# Editing a minibinder against ribosome hibernation promoting factor

The target is ribosome hibernation promoting factor from Candidatus Regiella insecticola: MQLNVTGHHHLEITDPLRDFIEKKLSRLERYFDHINQVRVELRVEKTEHIAEATVDVNGGKLHATSEHPKQVHQDMYAAIDCLVDKLACQLKKHKDKLKKR

The starting design is a 93-residue minibinder: SNNTPGDLKAKKIIRKGILKVIKIAKKQMPRVAKNGLPEEDYNKFSMYLADARYLLRSLPTASGEEIKKIHSMLKQVESLMSKTTASVDRKLQ

The predicted pose of the binder on its target:
């Protein structure tokens, strides 16, 4: 799996933050074969922390965001947890779709 | 009582990371106390605090004087940030 993490508007991706992201995403590989590339984009708007990702898999691309109208994250680690949960759900649905053909 | 050489090395790396984050926060505390915080600086300090909390959760549950010192320093920074946050929130209401 190739992983790219980008911060927007001069957001620094620190070593602890990168380590957290890598650990969370590597756990997805335990459940889903053929995750080819993951691109994670992090931003802060006012005080809201937002994480987005695009995941290249066999048979398609998946996109998820931690952004939600009623769930505002003020901690980037919480935003990434939310993002990874959404990605896991989408990856499961994608895997189930491929099994059905 | 039984720490392997790999476990001891991992603990050292985590402690160094936490101390680095605390050093950065201590350098920034006088700015917080003196002039208040623009939004960009508030978000930067918030990120440093989140990093420190993550690293603390990753430590083995050994209580030590260094860990107590780190918690004390984090409480001081959090107190300053909380006072600044409350002021900003009232203005935005």
């Amino acid at each position: 799996m190739q992983l790219n993490v980008t911060g927007h508007h001069h957001l620094e991706i620190t070593d602890p933050l990168r380590d957290f992201i890598e650990k969370k995403l590597s756990r997805l590989e335990r459940y889903f074969d053929h995750i080819n590339q993951v691109r994670v984009e992090l931003r802060v708007e006012k005080t809201e922390h937002i994480a987005e990702a695009t995941v290249d898999v066999n048979g398609g691309k998946l996109h998820a965001t931690s952004e939600h109208p009623k769930q505002v994250h003020q901690d980037m680690y919480a935003a990434i947890d939310c993002l990874v949960d959404k990605l896991a759900c989408q990856l499961k649905k994608h895997k189930d779709k491929l099994k059905k053909r | 009582s039984n720490n392997t050489p790999g476990d001891l090395k991992a603990k050292k790396i985590i402690r160094k990371g936490i101390l680095k984050v605390i050093k950065i926060a201590k350098k920034q505390m006088p700015r917080v106390a003196k002039n208040g915080l623009p939004e960009e600086d508030y978000n930067k300090f918030s990120m440093y605090l989140a990093d420190a909390r993550y690293l603390l959760r990753s430590l083995p549950t050994a209580s030590g004087e260094e860990i107590k010192k780190i918690h004390s320093m984090l409480k001081q920074v959090e107190s300053l940030m909380s006072k600044t946050t409350a002021s900003v929130d009232r203005k935005l209401q």

The binder lays its second helix across the target. At one end, binder Glu39, Tyr42 and Asn43 meet the strand and loop carrying target Val44, Lys46 and Thr47. In the middle, binder Met47 reaches target Leu11, His49 and Met76. Farther along, binder Ala50, Asp51, Tyr54 and Leu55 cover a patch around target Pro16 and Tyr77.

All structures and outcomes here are computed predictions, untested by experiment. Each round edits the parent, meaning the best binder design so far.

## Round 1: Ala50 to Gly, Asp51 to Ser

We change alanine 50 to glycine and aspartate 51 to serine. The alanine rests on target Tyr77, while the aspartate hydrogen-bonds to Thr14 and Tyr77 and touches Pro16. The result is a poorer predicted binder, with no reliable placement. Serine may fall short of those partners, and glycine may loosen the helix.

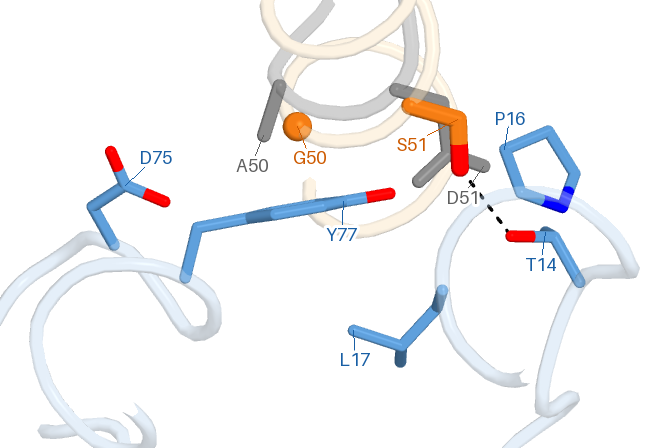
Binder Gly50 and Ser51 near target Thr14 and Tyr77, with old side chains gray, new ones orange and target residues blue. In every panel, a dashed line is a polar contact in that particular model; some don't hold up in repeat predictions, and the text doesn't count them.

## Round 2: Ala50 to Arg, Leu55 to Val

The edits are alanine 50 to arginine, against target Tyr77, and leucine 55 to valine, against target Pro16. Predicted binding is far poorer, and the pose is uncertain. Arginine probably needs more room than a methyl group leaves.

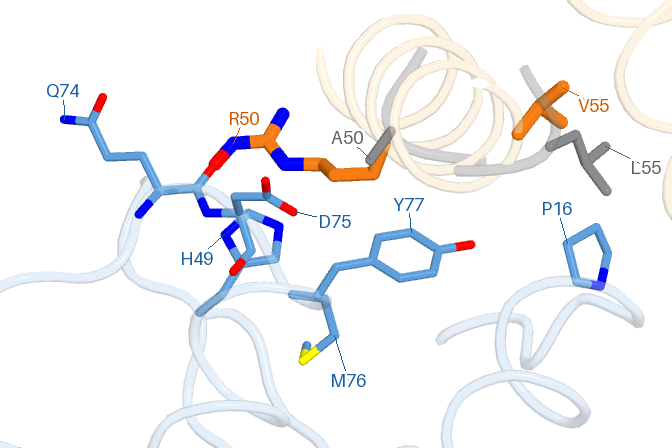
Binder Arg50 and Val55 with target Pro16 and Tyr77.

## Round 3: Met47 to Val, Leu55 to Met

Changing methionine 47 to valine alters the contact with target Leu11, His49 and Met76; leucine 55 to methionine alters that with Pro16. This is a poorer predicted binder. There is no dependable pose to interpret, though valine's weak helix preference could contribute.

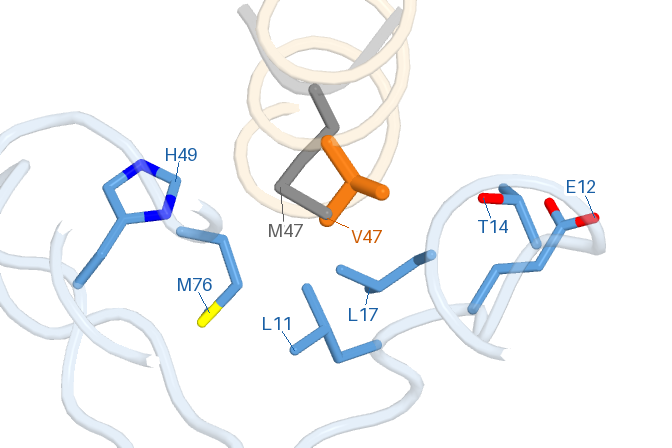
Binder Val47 with target Leu11, His49 and Met76.

## Round 4: Asn43 to Asp, Asp51 to Tyr

Next come asparagine 43 to aspartate and aspartate 51 to tyrosine. The old residues bond to the target's Lys46 backbone and its Thr14–Tyr77 pair, respectively. We get a much poorer predicted binder that finds no clear position. An aromatic ring is unlikely to reproduce the short carboxylate's bonds.

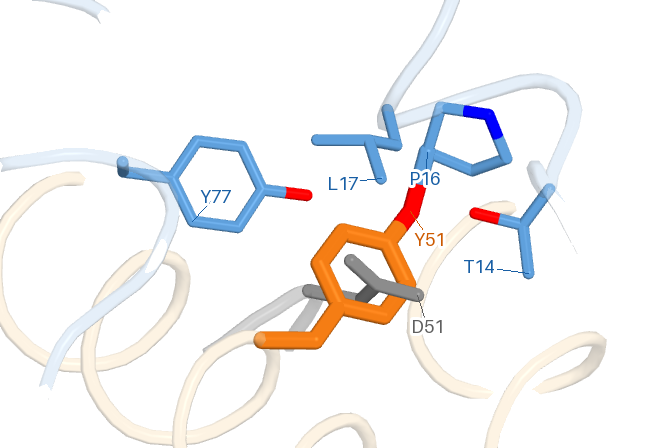
Binder Tyr51 with target Thr14, Pro16 and Tyr77.

## Round 5: Asp51 to Leu, Tyr54 to Gln

Here aspartate 51 to leucine, beside target Thr14, accompanies tyrosine 54 to glutamine. The tyrosine lies against target Pro16, Phe20 and Tyr77 and bonds to Asp19. Predicted binding falls sharply, leaving no trustworthy pose. The pair plausibly sacrifices both hydrogen bonds and aromatic packing.

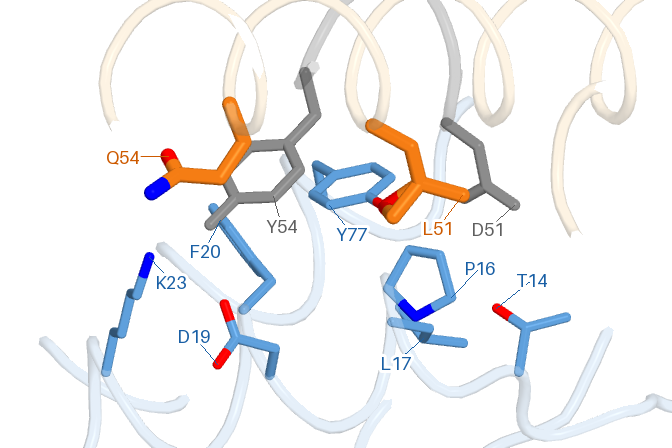
Binder Leu51 and Gln54 with target Pro16, Phe20 and Tyr77.

## Round 6: Glu39 to Trp, Asn43 to Tyr

We take glutamate 39 to tryptophan and asparagine 43 to tyrosine, replacing two residues bonded to the target's Lys46 backbone. Predicted binding is essentially unchanged, so the parent stays. The tryptophan leans on target Lys46, and the tyrosine bonds to the Val44 backbone. Binder Met47 also trades target Met76 for Leu17. New contacts seem to offset the lost ones.

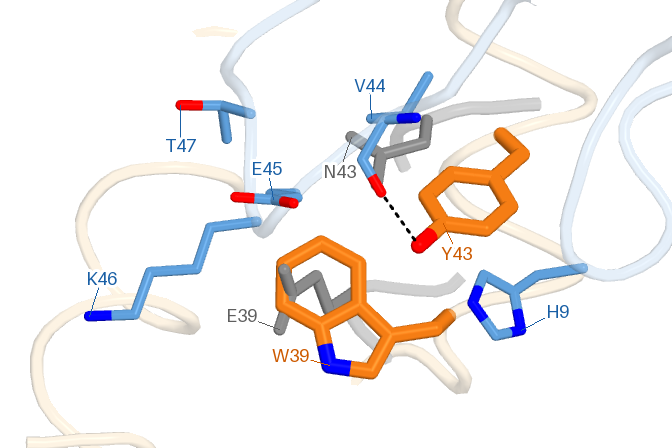
Binder Trp39 and Tyr43 with target Val44 and Lys46.

## Round 7: Ala50 to Ile, Leu55 to Arg

Editing alanine 50 to isoleucine and leucine 55 to arginine revisits the contacts with target Tyr77 and Pro16. The variant is a far poorer predicted binder and cannot be placed reliably. Crowding at the tyrosine or a charge against the proline could be responsible.

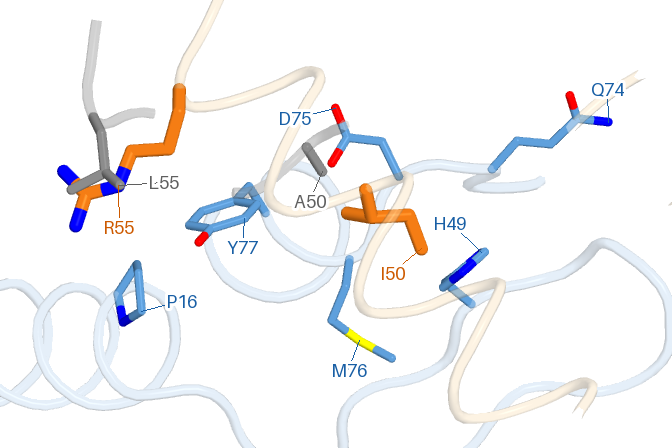
Binder Ile50 and Arg55 with target Pro16 and Tyr77.

## Round 8: Glu39 to His, Leu55 to Glu

This round pairs glutamate 39 to histidine, at target Lys46, with leucine 55 to glutamate, at target Pro16. Modelled binding is much poorer, with no settled pose. I suspect the new glutamate, since a carboxylate is a poor cover for proline's nonpolar ring.

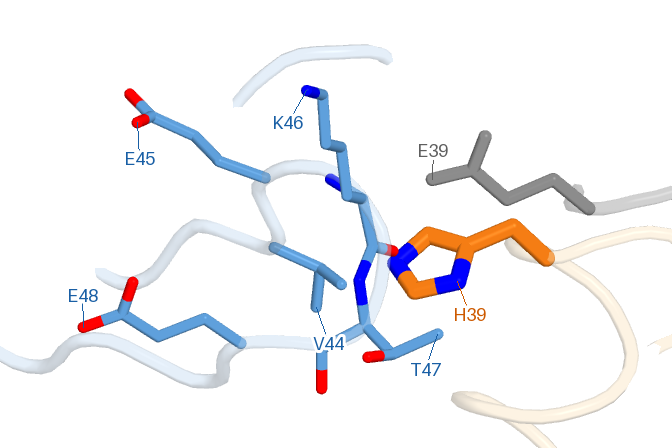
Binder His39, overlaid on the parent's pose, near target Lys46 and Thr47.

## Round 9: Asn43 to Pro, Leu55 to Ile

We change asparagine 43 to proline, beside target Val44 and Lys46, and leucine 55 to isoleucine, on Pro16. The variant is about level with the parent as a predicted binder and is not kept. Packing on target Val44 and Pro16 survives. Both bonds to the target's Lys46 backbone disappear, perhaps balanced by a new one from binder Ser46 to target His49.

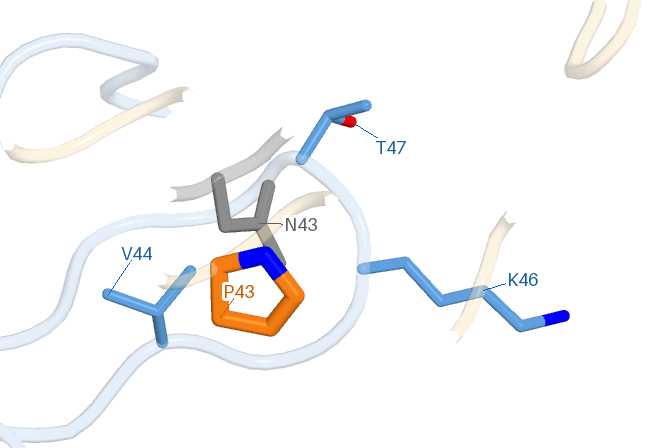
Binder Pro43 with target Val44 and Lys46.

## Round 10: Tyr42 to Leu, Ala50 to Val

The edits tyrosine 42 to leucine and alanine 50 to valine replace residues touching target Thr47 and Tyr77, respectively. A far poorer predicted binder results, its placement unresolved. Even valine may be too bulky here, although losing the binder's tyrosine could also matter.

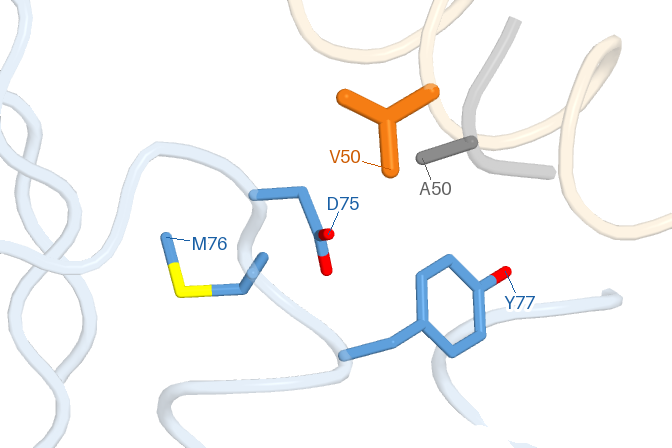
Binder Val50 with target Asp75, Met76 and Tyr77.

## Round 11: Asp51 to Met, Tyr54 to Phe

Now we change aspartate 51 to methionine and tyrosine 54 to phenylalanine. Between them, the old residues bond to target Thr14, Tyr77 and Asp19. Predicted binding drops steeply, and no convincing pose emerges. Neither replacement can make those bonds, so keeping the ring is apparently insufficient.

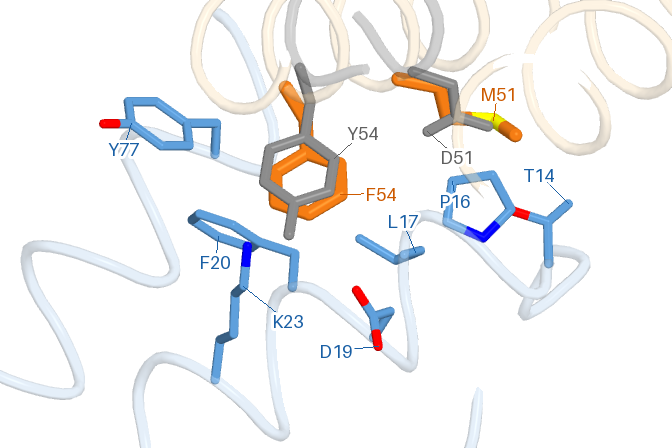
Binder Met51 and Phe54 with target Thr14, Asp19 and Tyr77.

## Round 12: Lys20 to Arg, Met47 to Tyr

We combine lysine 20 to arginine, at a first-helix position without lasting target contact, and methionine 47 to tyrosine, facing target Leu11, His49 and Met76. This is a far better predicted binder and becomes the parent.

Binder Tyr47 touches target Leu11, Arg20 stays unengaged, and the pose shifts. On the binder's third helix, Lys69 gains a salt bridge to target Asp19 and Met73 meets target Asp15, while several contacts around target Lys46 are lost. The gain probably comes from this repositioning, though neither edit can be credited alone.

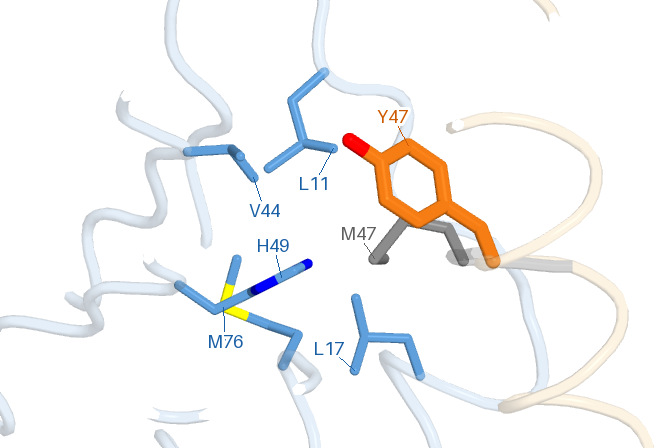
Binder Tyr47 with target Leu11, His49 and Met76.

## Round 13: Ala50 to Tyr, Asp51 to Met

On the new parent we try alanine 50 to tyrosine and aspartate 51 to methionine. Both old residues still engage target Tyr77. The outcome is a much poorer predicted binder with no defined pose. The shifted interface seems to remain sensitive to bulk or lost hydrogen bonds here.

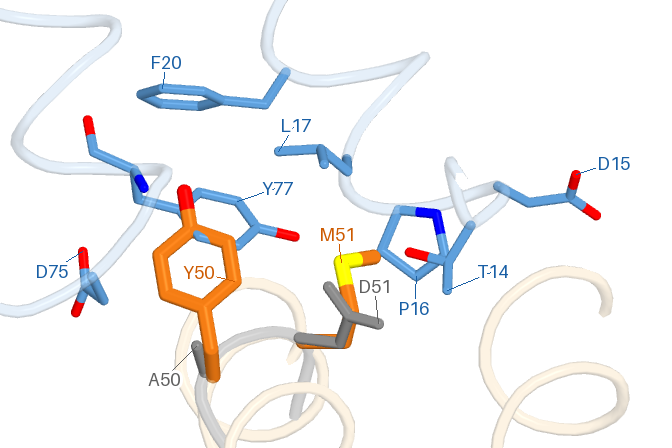
Binder Tyr50 and Met51, overlaid on the parent's pose, near target Thr14 and Tyr77.

## Round 14: Arg57 to Lys, Gln76 to Val

The edits are arginine 57 to lysine and glutamine 76 to valine. The arginine grazes target Phe20 and Tyr77; the glutamine bonds to the backbone and side chain of target Asp15. Predicted binding is poorer. Lysine makes no persistent contact and valine only brushes Asp15. These losses apparently outweigh added packing at target Val44 and Lys46.

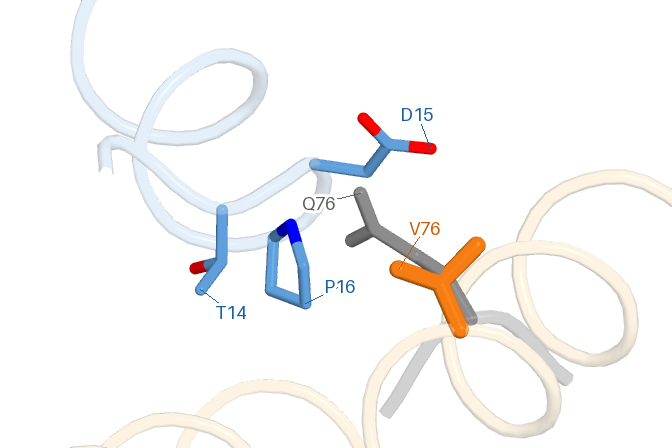
Binder Val76 with target Thr14, Asp15 and Pro16.

## Round 15: Ala50 to Leu, Asp51 to His

We change alanine 50 to leucine, on target Tyr77, and aspartate 51 to histidine, between target Thr14 and Tyr77. This makes a far poorer predicted binder, with an uncertain placement. Two larger side chains may keep the helix from seating.

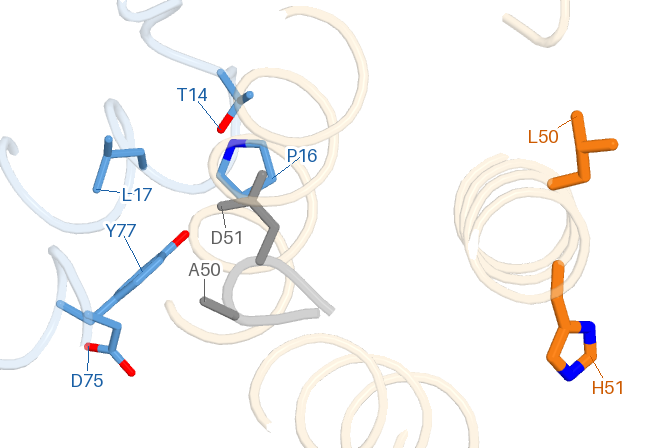
Binder Leu50 and His51, overlaid on the parent's pose, near target Thr14 and Tyr77.

## Round 16: Ile22 to Lys, Tyr47 to Gln

Next are isoleucine 22 to lysine, which replaces a residue with no regular target contact, and tyrosine 47 to glutamine, at target Leu11. The variant is a better predicted binder, and both edits carry forward. Binder Lys22 finds no steady partner, Gln47 lightly touches target Thr14, Leu17, Met76 and Tyr77, and binder Gln76 loses its bond to the target's Asp15 side chain. These contacts do not explain the improvement.

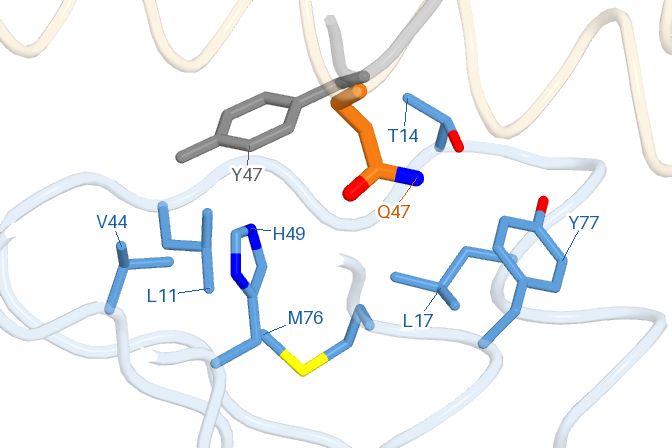
Binder Gln47 with target Leu11, Leu17, Met76 and Tyr77.

## Round 17: Asp51 to Glu, Arg57 to Lys

We take aspartate 51 to glutamate, where it bonds to target Thr14 and Tyr77, and arginine 57 to lysine, where it skims target Phe20 and Tyr77. The design is a poorer predicted binder. Glutamate keeps the Thr14 bond but loses the one to Tyr77, suggesting that length matters as well as charge. The lysine's loss of contact may also count, and a new bond from binder Gln47 to the target's Glu12 backbone evidently fails to compensate.

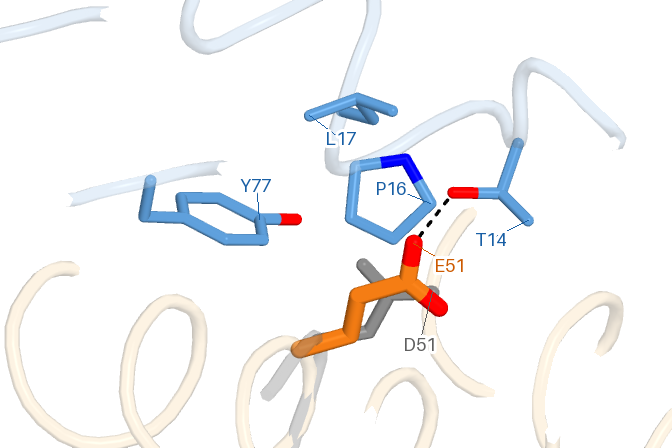
Binder Glu51 with target Thr14, Pro16 and Tyr77.

## Round 18: Gln47 to Met, Asp51 to Gln

We return glutamine 47 to methionine, at its light contacts around target Met76, and change aspartate 51 to glutamine, at the Thr14–Tyr77 pair. Predicted binding is far poorer. Methionine settles against target Met76, while the new glutamine bonds to Thr14 but not Tyr77. The missing bond, the lost charge and the reversion could each contribute.

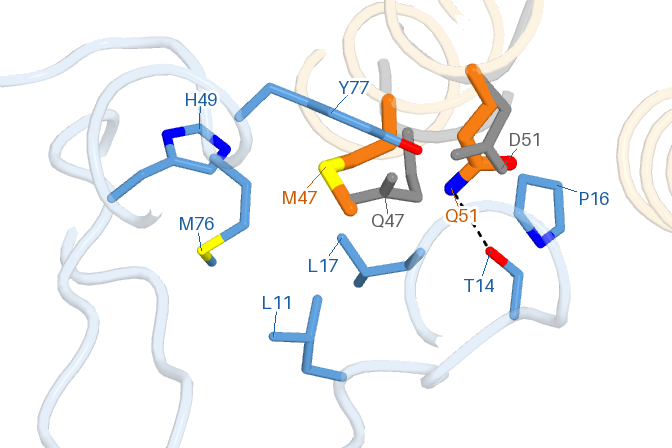
Binder Met47 and Gln51 with target Thr14, Met76 and Tyr77.

## What the predictions favor

The best design comes from round 16: SNNTPGDLKAKKIIRKGILRVKKIAKKQMPRVAKNGLPEEDYNKFSQYLADARYLLRSLPTASGEEIKKIHSMLKQVESLMSKTTASVDRKLQ

It carries lysine 20 to arginine, isoleucine 22 to lysine and methionine 47 to glutamine. It is a far better predicted binder than the start, with a confidently modelled interface.

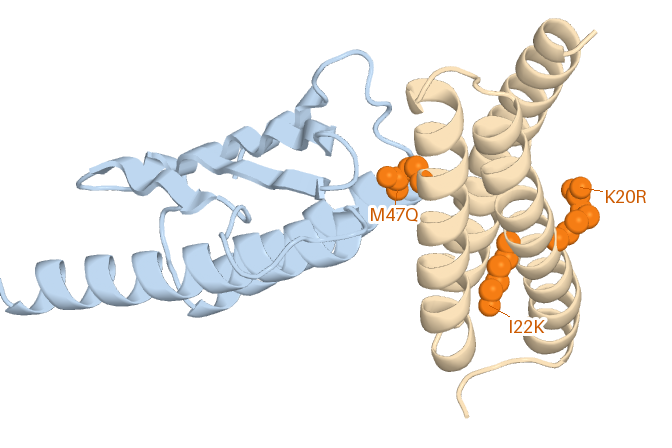
The final complex, with the target pale blue, the binder pale orange and side chains that differ from the start as orange spheres.

Because edits always come in pairs, preferences at single positions are inferences. The predictions favor a close fit around target Pro16 and Tyr77. On the binder, that means a small alanine at 50, an aspartate at 51 bonding to both target Thr14 and Tyr77, a tyrosine at 54 supplying a ring and a bond to target Asp19, and leucine or isoleucine at 55.

They also favor support from the binder's third helix: positive Lys69 against target Asp19, polar Gln76 at the target's Asp15 backbone, and nonpolar Met73 and Val77 over target Pro16. Binder positions 39 and 43 can accept quite different side chains, and position 47 need not be hydrophobic.

The changes to avoid are enlarging binder position 50, replacing Asp51 even with a close relative, removing the ring or hydroxyl of Tyr54, and putting a charge at 55.